Q: What surface of the target does this antibody Fv cover?

A: The target is a SpoVG family protein from Candidatus Saccharibacteria. The Fv covers part of a helical stretch and the neighbouring strands and loops, mostly through VH. All structures and binding effects here are computed, with none tested experimentally.

Q: The target sequence is MVVSEVNVTPVKPNNGLIAIASVVLDDSIYLNSIAVYTKLDGSYRLLYPTKQVGNKSVGYHYPINRLTSRLIEDAVFKKCSELFEGSSNDRHGKNTPDL

The starting Fv is VH: EVQLVESGGGLVQPGGSLRLSCAASGFILGVNVIHWVRQAPGKGLEWVASIHGVYGATYYADSVKGRFTISADTSKNTAYLQMNSLRAEDTAVYYCARLPTPYRYSPRSDYWGQGTLVTVSS VL: DIQMTQSPSSLSASVGDRVTITCRASQSTGGYLAWYQQKPGKAPKLLIYSDDKLGSGVPSRFSGSRSGTDFTLTISSLQPEDFATYYCQQLYLGNTLTVTFGQGTKVEIK

A model of the two together, with the target as the first chain:
């Protein structure tokens, strides 16, 4: 699975929400409206879009396994770090593969 | 380039007050957690206080609760530590820092200022 | 509240030695443990974050590991520039956020 065309658009912070994200999966499927939250410890979390149907929330789109969830998170959070934490020009010692 | 610069340290008598500043550049302070960490001469690191700019949440070590107040001014990209009712045991170099979060594939977020010395002595 | 017990408080070793420093947390933390190096007169510098991830620009002779609530910093081959004091640090989320540093380990060359 390939995650590309990652876009993170900052929003005015509201109750932990700091941005809206979008990605392209396998050059074929556009996933938008992914909420980016900061947690109390300063880390990020994704929340996928839902719609209220009666008393329950129904997801529009979301990963169904941990590997896919992590691929999307890693791509989005890398962009978040660049936007919110500043970028580093030096990546020495990092062994994380690009996908 | 990310930079944190502390200022406002100095010599103060017991019971006195100081306000420390932490000016940030190269990142958005208001959407990060900023920490104050102190180190007494010849001693280890001691966490003092934290602020999460998005939530406005503030957290304090027990040793400083009720005496110290952390705050931030997002328009100046600056955090502050107001220190009241100072005691001799508050004598330390005070650092502001952005400490790491658990990223698997993101740049590390450890940045420290140079420190500012606070000396509480009669 | 989380207590961090770092050991040893100091050690002496020769260049080329394998050095191991341990932190024990009183509770499980879930990936928030970091290791720092501090040289005299300088701010701390990150070595390891998220239990076992190498910081940017940090030499590969440094590594971190976790077993339950026991955390280990290892220097595989001690170099002259590794004279420093080392701290573990973690962040705990209970009813409130707290940050805790270990007491420190001073590494001296024989």
């Amino acid at each position: 699975m390939v995650v590309s065309e990652v876009n993170v658009t900052p929003v005015k912070p509201n109750n932990g929400l700091i941005a809206i994200a979008s990605v392209v999966l396998d050059d074929s499927i556009y996933l938008n409206s992914i909420a980016v939250y900061t947690k109390l410890d300063g880390s990020y979390r994704l929340l996928y879009p839902t719609k209220q149907v009666g008393n329950k929330s129904v997801g529009y789109h979301y990963p169904i396994n941990r590997l896919t969830s992590r691929l999307i998170e890693d791509a989005v959070f890398k962009k978040c770090s660049e936007l919110f934490e500043g970028s580093s020009n030096d990546r020495h010692g990092k062994n994380t593969p690009d996908l | 380039e990310v930079q944190l610069v502390e200022s406002g340290g100095g010599l103060v008598q017991p019971g006195g007050s100081l306000r420390l500043s932490c000016a940030a550049s190269g990142f958005i302070l208001g959407v990060n957690v900023i920490h104050w960490v102190r180190q007494a001469p010849g001693k280890g690191l001691e966490w003092v206080a934290s602020i999460h700019g998005v939530y406005g949440a503030t957290y304090y070590a027990d040793s400083v609760k009720g005496r110290f107040t952390i705050s931030a001014d997002t328009s100046k990209n600056t955090a502050y530590l107001q220190m009241n009712s100072l005691r001799a045991e508050d004598t330390a170099v005070y650092y502001c820092a952005r400490l790491p979060t658990p990223y698997r594939y993101s740049p590390r977020s450890d940045y420290w200022g140079q420190g500012t010395l606070v000396t509480v002595s009669s | 509240d989380i207590q961090m017990t770092q050991s040893p408080s100091s050690l002496s070793a020769s260049v080329g030695d394998r050095v191991t420093i341990t932190c024990r947390a009183s509770q499980s933390t879930g990936g928030y443990l970091a290791w720092y190096q501090q040289k005299p007169g300088k701010a701390p510098k990150l070595l390891i974050y998220s239990d076992d991830k190498l910081g940017s620009g940090v030499p590969s002779r440094f590594s971190g590991s976790r077993s339950g609530t026991d955390f280990t910093l290892t220097i595989s081959s001690l170099q002259p520039e590794d004279f420093a004091t080392y701290y573990c640090q973690q962040l705990y989320l209970g009813n409130t956020l707290t940050v805790t540093f270990g007491q420190g380990t001073k590494v001296e060359i024989k």

How are residues identified?

A: Numbering runs sequentially along each chain, without an antibody scheme. Binder residues carry VH or VL, and unlabelled ones belong to the target. Each mutant is built from, and compared with, the best design so far, the incumbent.

Q: What's the verdict on VH R104S?

A: Neutral, with predicted binding about unchanged. In CDR-H3, VH Arg104 forms a salt bridge with Asp74 but also lies against the like-charged Arg70. Serine gives up both, so attraction and repulsion may roughly cancel. The pose also shifts, bringing VH Arg108 against Ser81. The starting design remains the incumbent.

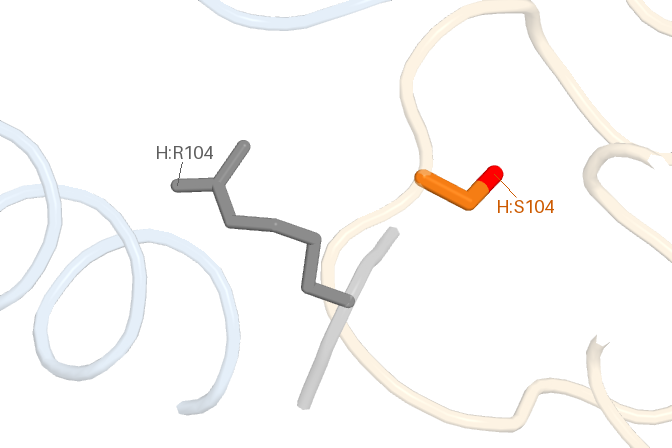
VH R104S, with the old binder overlaid on the new pose, the old side chain gray and the new orange; target residues, blue in these close-ups, are too distant to appear. The close-ups each come from a single predicted structure, whose polar contacts are dashed; the text follows the consensus of the predictions, so the two can differ.

Q: Can VH T101D be regarded as beneficial for engagement of the target?

A: No, it is predicted to be strongly detrimental. VH Thr101 in CDR-H3 rests against Gly42 and Ser43, whereas the mutant cannot be placed reliably. A carboxylate may be unwelcome so near Asp41. Threonine stays.

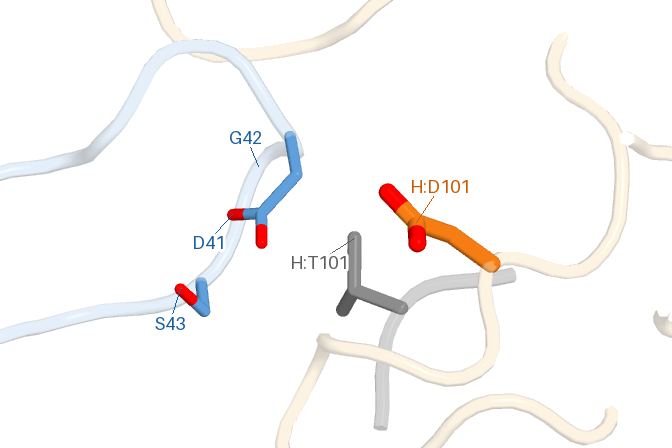
VH T101D beside Asp41, Gly42 and Ser43.

Q: Would the binder bind better or worse after VH G53P?

A: Better, by prediction, making this the incumbent. Neither residue keeps contact with the target, though VH Val31 now reaches Ile18. Proline restricts the backbone and may steady CDR-H2, where the adjacent VH His52 hydrogen-bonds to Thr38 and the Lys39 backbone.

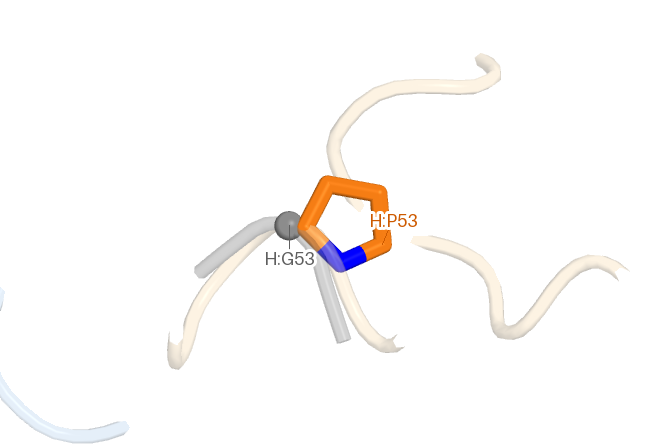
VH G53P, with no target residue near enough to draw.

Q: What's the verdict on VH V54H together with VH S109Y?

A: Unfavourable, with much weaker binding predicted. VH Val54 in CDR-H2 nestles among Pro13, Gly16, Ile18 and Thr38, while VH Ser109 in CDR-H3 only grazes Ser88. With both enlarged, no dependable pose emerges. Crowding is plausible, but neither substitution can be blamed individually. Both are dropped.

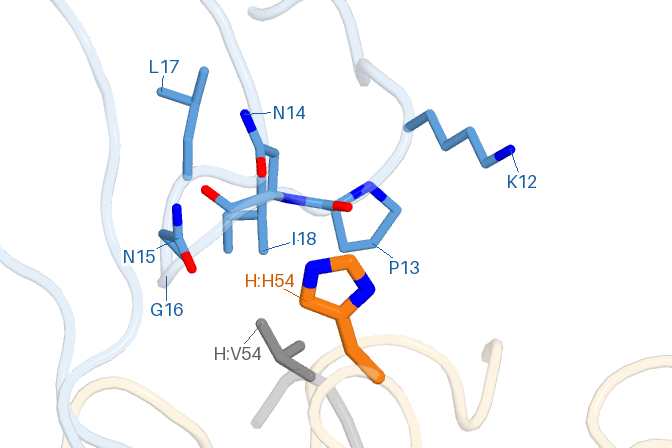
VH V54H, overlaid on the earlier design's pose, near Pro13, Gly16 and Ile18.

Q: Can VH P107Q with VH D110K be regarded as beneficial?

A: Yes, the pair is predicted to help, and both enter the incumbent. VH Pro107 only brushes Ser81, and neither VH Asp110 nor either new residue holds a target contact, so the contacts don't explain the gain. Removing proline might relax CDR-H3, or the charge reversal might suit the acidic surroundings of Glu85.

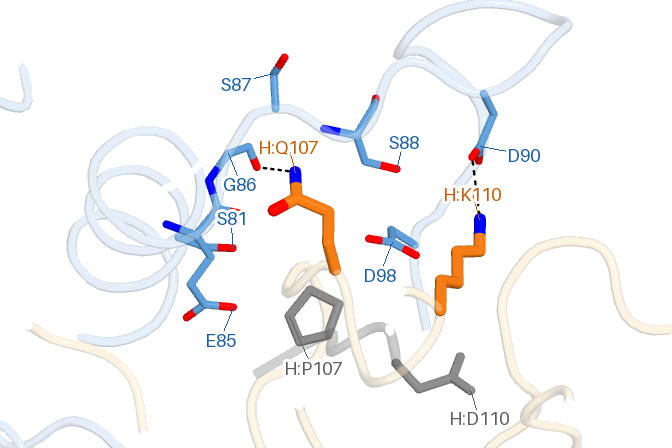
VH P107Q and VH D110K, with the old binder overlaid on the new pose, near Ser81, Glu85 and Ser88.

Q: Would binding be better or worse after VH F27S?

A: Much worse, the model suggests. VH Phe27 in CDR-H1 lies against Glu85. Serine still touches that residue, but VH Arg98 loses its hydrogen bond to the Glu85 backbone. The ring may brace the surrounding loops in a way a small polar group cannot. The incumbent stands.

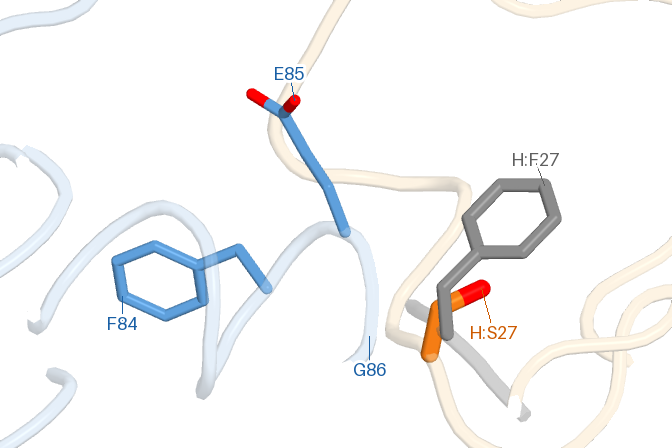
VH F27S beside Phe84, Glu85 and Gly86.

Q: What's the verdict on VH F27Y?

A: Unfavourable, with a large predicted loss, so phenylalanine stays. Tyrosine preserves the Glu85 contact, while VL Leu93 parts from Leu40 elsewhere. That hardly explains so large an effect, but aromatic character alone seems insufficient. The added hydroxyl may be hard to accommodate.

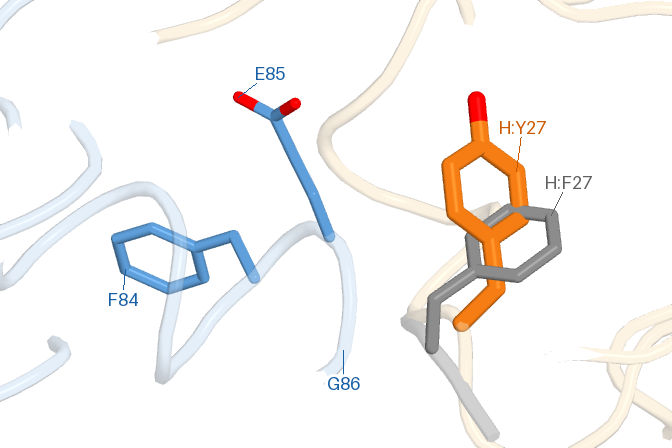
VH F27Y beside Phe84, Glu85 and Gly86.

Q: Can VH N32R be regarded as beneficial for engagement?

A: No, it is predicted to be highly detrimental and is discarded. VH Asn32 in CDR-H1 hydrogen-bonds to the Phe84 backbone, and with arginine the complex has no trustworthy arrangement. A long, charged side chain probably cannot reproduce the short amide's geometry.

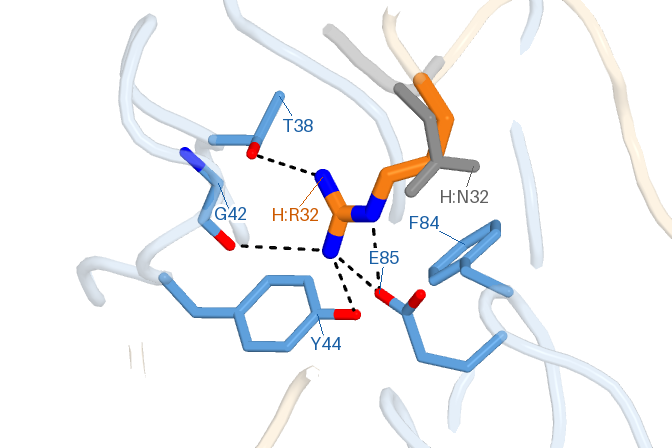
VH N32R among Thr38, Gly42, Tyr44, Phe84 and Glu85.

Q: Better or worse after VH N32Y?

A: Far worse, as modelled. Tyrosine leans on Phe84 in place of the hydrogen bond, and VH Arg98 loses both its backbone bond and its packing with Glu85. A new contact between VH Tyr55 and Asn15 doesn't compensate. Both replacements suggest that this position needs a compact hydrogen-bonding group. Asparagine is retained.

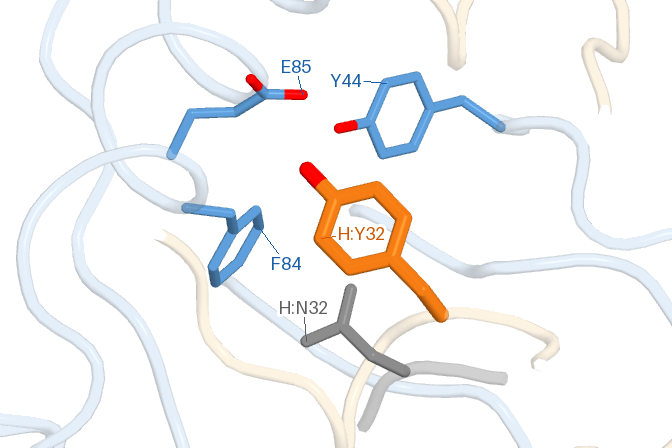
VH N32Y near Tyr44, Phe84 and Glu85.

Q: What's the verdict on VL L91I?

A: Unfavourable, with weaker binding expected. VL Leu91 in CDR-L3 skims Asp41, and isoleucine makes no lasting contact. VH Gln107 gains a contact with Glu85, but VH Tyr103 leaves Phe77. Branching nearer the backbone may disturb how VL supports CDR-H3. Leucine stays.

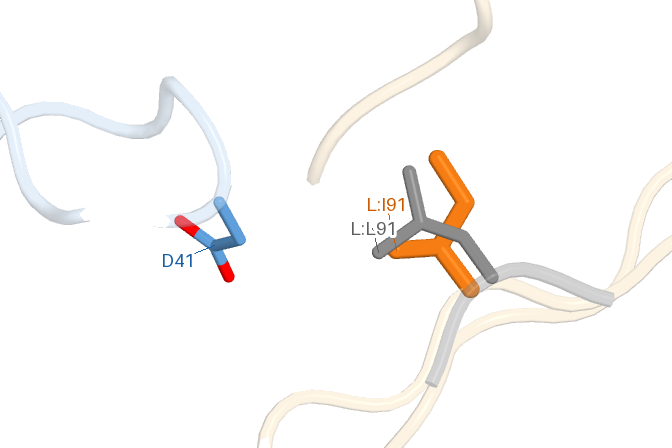
VL L91I beside Asp41.

Q: Can VH Q107G be regarded as beneficial?

A: No, it is predicted to be inconsequential, and the incumbent keeps glutamine. Neither residue engages the target steadily. The earlier paired gain therefore seems not to need the glutamine side chain, though it could still come from losing proline, from VH D110K, or from both.

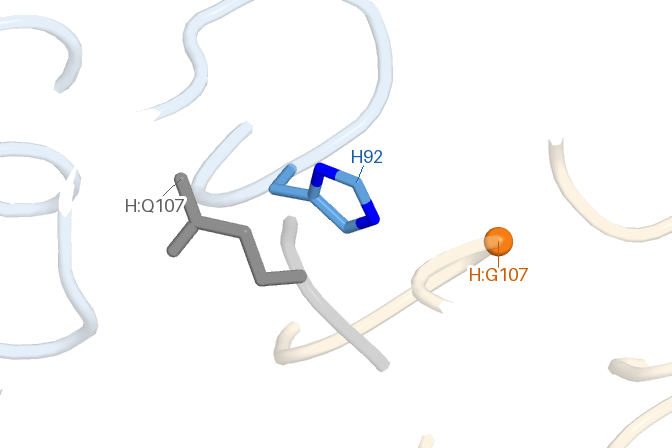
VH Q107G, with the old binder overlaid on the new pose, near His92.

Q: Would the binder bind better or worse after VH Y59S?

A: Better, according to the prediction, and this becomes the incumbent. VH Tyr59 in CDR-H2 has only a glancing contact with Leu40, and serine has no steady one. No new contact accounts for the gain. Trimming a bulky peripheral ring may let its neighbours settle more comfortably.

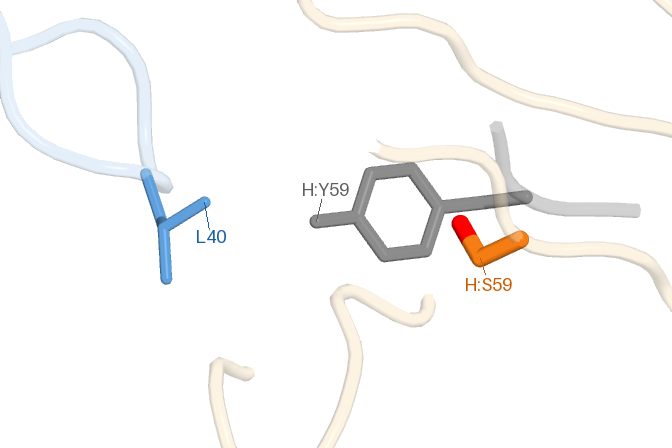
VH Y59S beside Leu40.

Q: What's the verdict on VH R108N?

A: Neutral, with similar binding predicted. In the incumbent, VH Arg108 in CDR-H3 hydrogen-bonds to Ser81, Ser88 and the Gly86 backbone, and lies along Ser88. Asparagine merely brushes Glu85 and Gly86. Those bonds may be worth little because water can satisfy the same groups. Arginine remains.

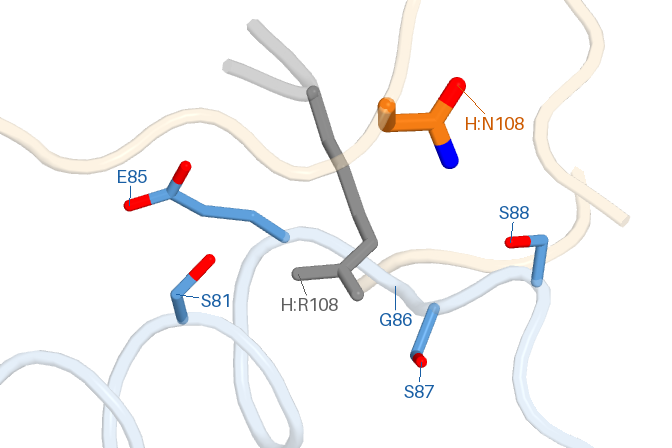
VH R108N near Ser81, Glu85, Gly86 and Ser88.

Q: Can VH V54L be regarded as beneficial for engagement?

A: No, it is expected to be severely detrimental. Leucine keeps Pro13 and Gly16 but loses valine's contacts with Ile18 and Thr38. CDR-H3 contacts change too: VH Arg104 leaves Arg70 and gains Tyr44, Glu85 and a bond to the Gly42 backbone, while VH Thr101 loses Gly42 and VH Arg108 stops resting against Ser88. The site seems sized for valine, consistent with the earlier histidine-containing mutant. Valine stays.

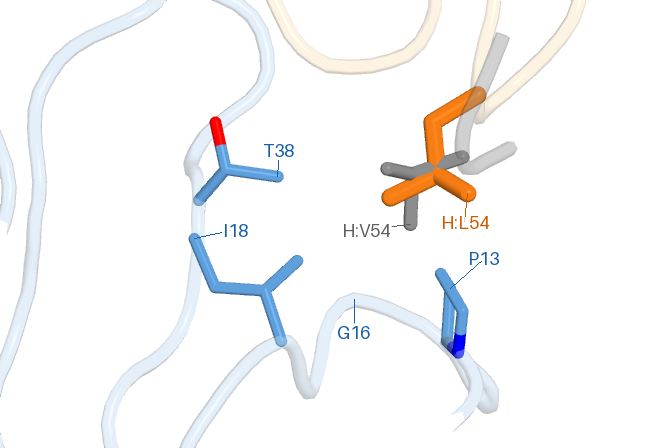
VH V54L among Pro13, Gly16, Ile18 and Thr38.

Q: Better or worse after VH G30L?

A: Worse, in the model, so glycine stays. VH Gly30 in CDR-H1 has no regular target contact. Leucine reaches Pro13, but VH Val54 loses Gly16. The added bulk may displace a well-fitted neighbour, or the loop may need glycine's backbone freedom.

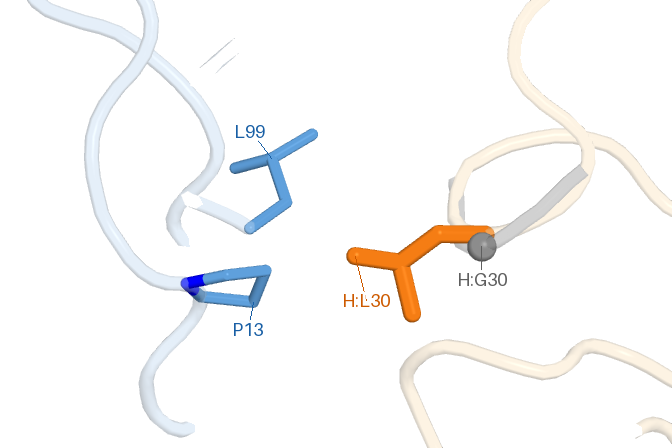
VH G30L near Pro13 and Leu99.

Q: What's the verdict on VH F27R?

A: Unfavourable, with far weaker binding predicted. Despite its opposite charge, arginine gives up the Glu85 contact and only grazes Phe84. VH Ile28 loses its packing and backbone-to-backbone hydrogen bond with Phe84, and VH Arg108 no longer lies along Ser88. Taken with serine and tyrosine, this suggests that CDR-H1 depends on phenylalanine's particular shape and nonpolar character. The substitution is dropped.

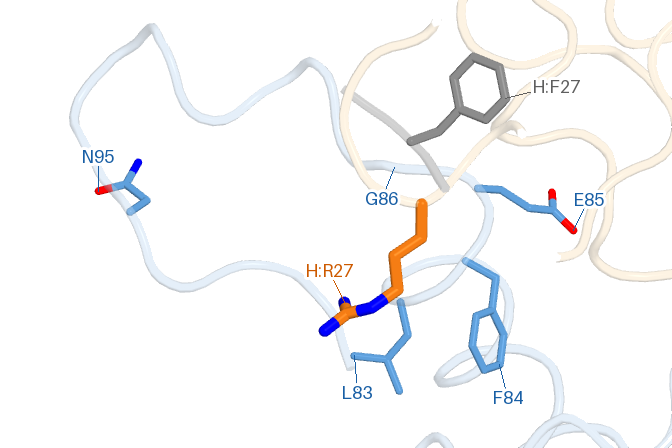
VH F27R near Leu83, Phe84, Glu85 and Gly86.

Q: Which design comes out best overall?

A: The one carrying VH G53P, Y59S, P107Q and D110K. It is predicted to bind far better than the start, with moderate confidence in the modelled interface. Its sequence is VH: EVQLVESGGGLVQPGGSLRLSCAASGFILGVNVIHWVRQAPGKGLEWVASIHPVYGATSYADSVKGRFTISADTSKNTAYLQMNSLRAEDTAVYYCARLPTPYRYSQRSKYWGQGTLVTVSS VL: DIQMTQSPSSLSASVGDRVTITCRASQSTGGYLAWYQQKPGKAPKLLIYSDDKLGSGVPSRFSGSRSGTDFTLTISSLQPEDFATYYCQQLYLGNTLTVTFGQGTKVEIK

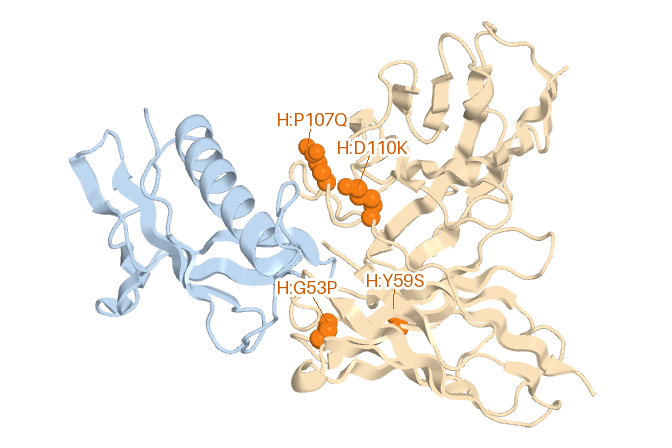
The whole final complex, with the target pale blue, the binder pale orange and side chains that differ from the start as orange spheres.

Q: What does this target want from a binder?

A: The predictions favour preserving the fit around Phe84 and Glu85: a nonpolar ring at VH Phe27, a compact amide at VH Asn32, and backbone hydrogen bonds from VH Ile28 and VH Arg98. The patch around Pro13 and Ile18 suits the small, branched VH Val54. VH His52 and VH Tyr55 supply rings that hydrogen-bond and pack along Thr38 to Leu40, and VH Tyr103 and VH Tyr105 cover Phe77, although these positions go unvaried. VL Tyr32, VL Leu93 and VL Leu97 meet Asp41.

The predicted gains come from positions with little direct contact, through proline at VH 53, a small residue at VH 59 and the paired CDR-H3 change. The polar contacts of VH Arg104 and VH Arg108 each appear dispensable. The models argue against a negative charge at VH 101, extra bulk at VH 30, 32 or 54, a more polar residue at VH 27, and isoleucine at VL 91.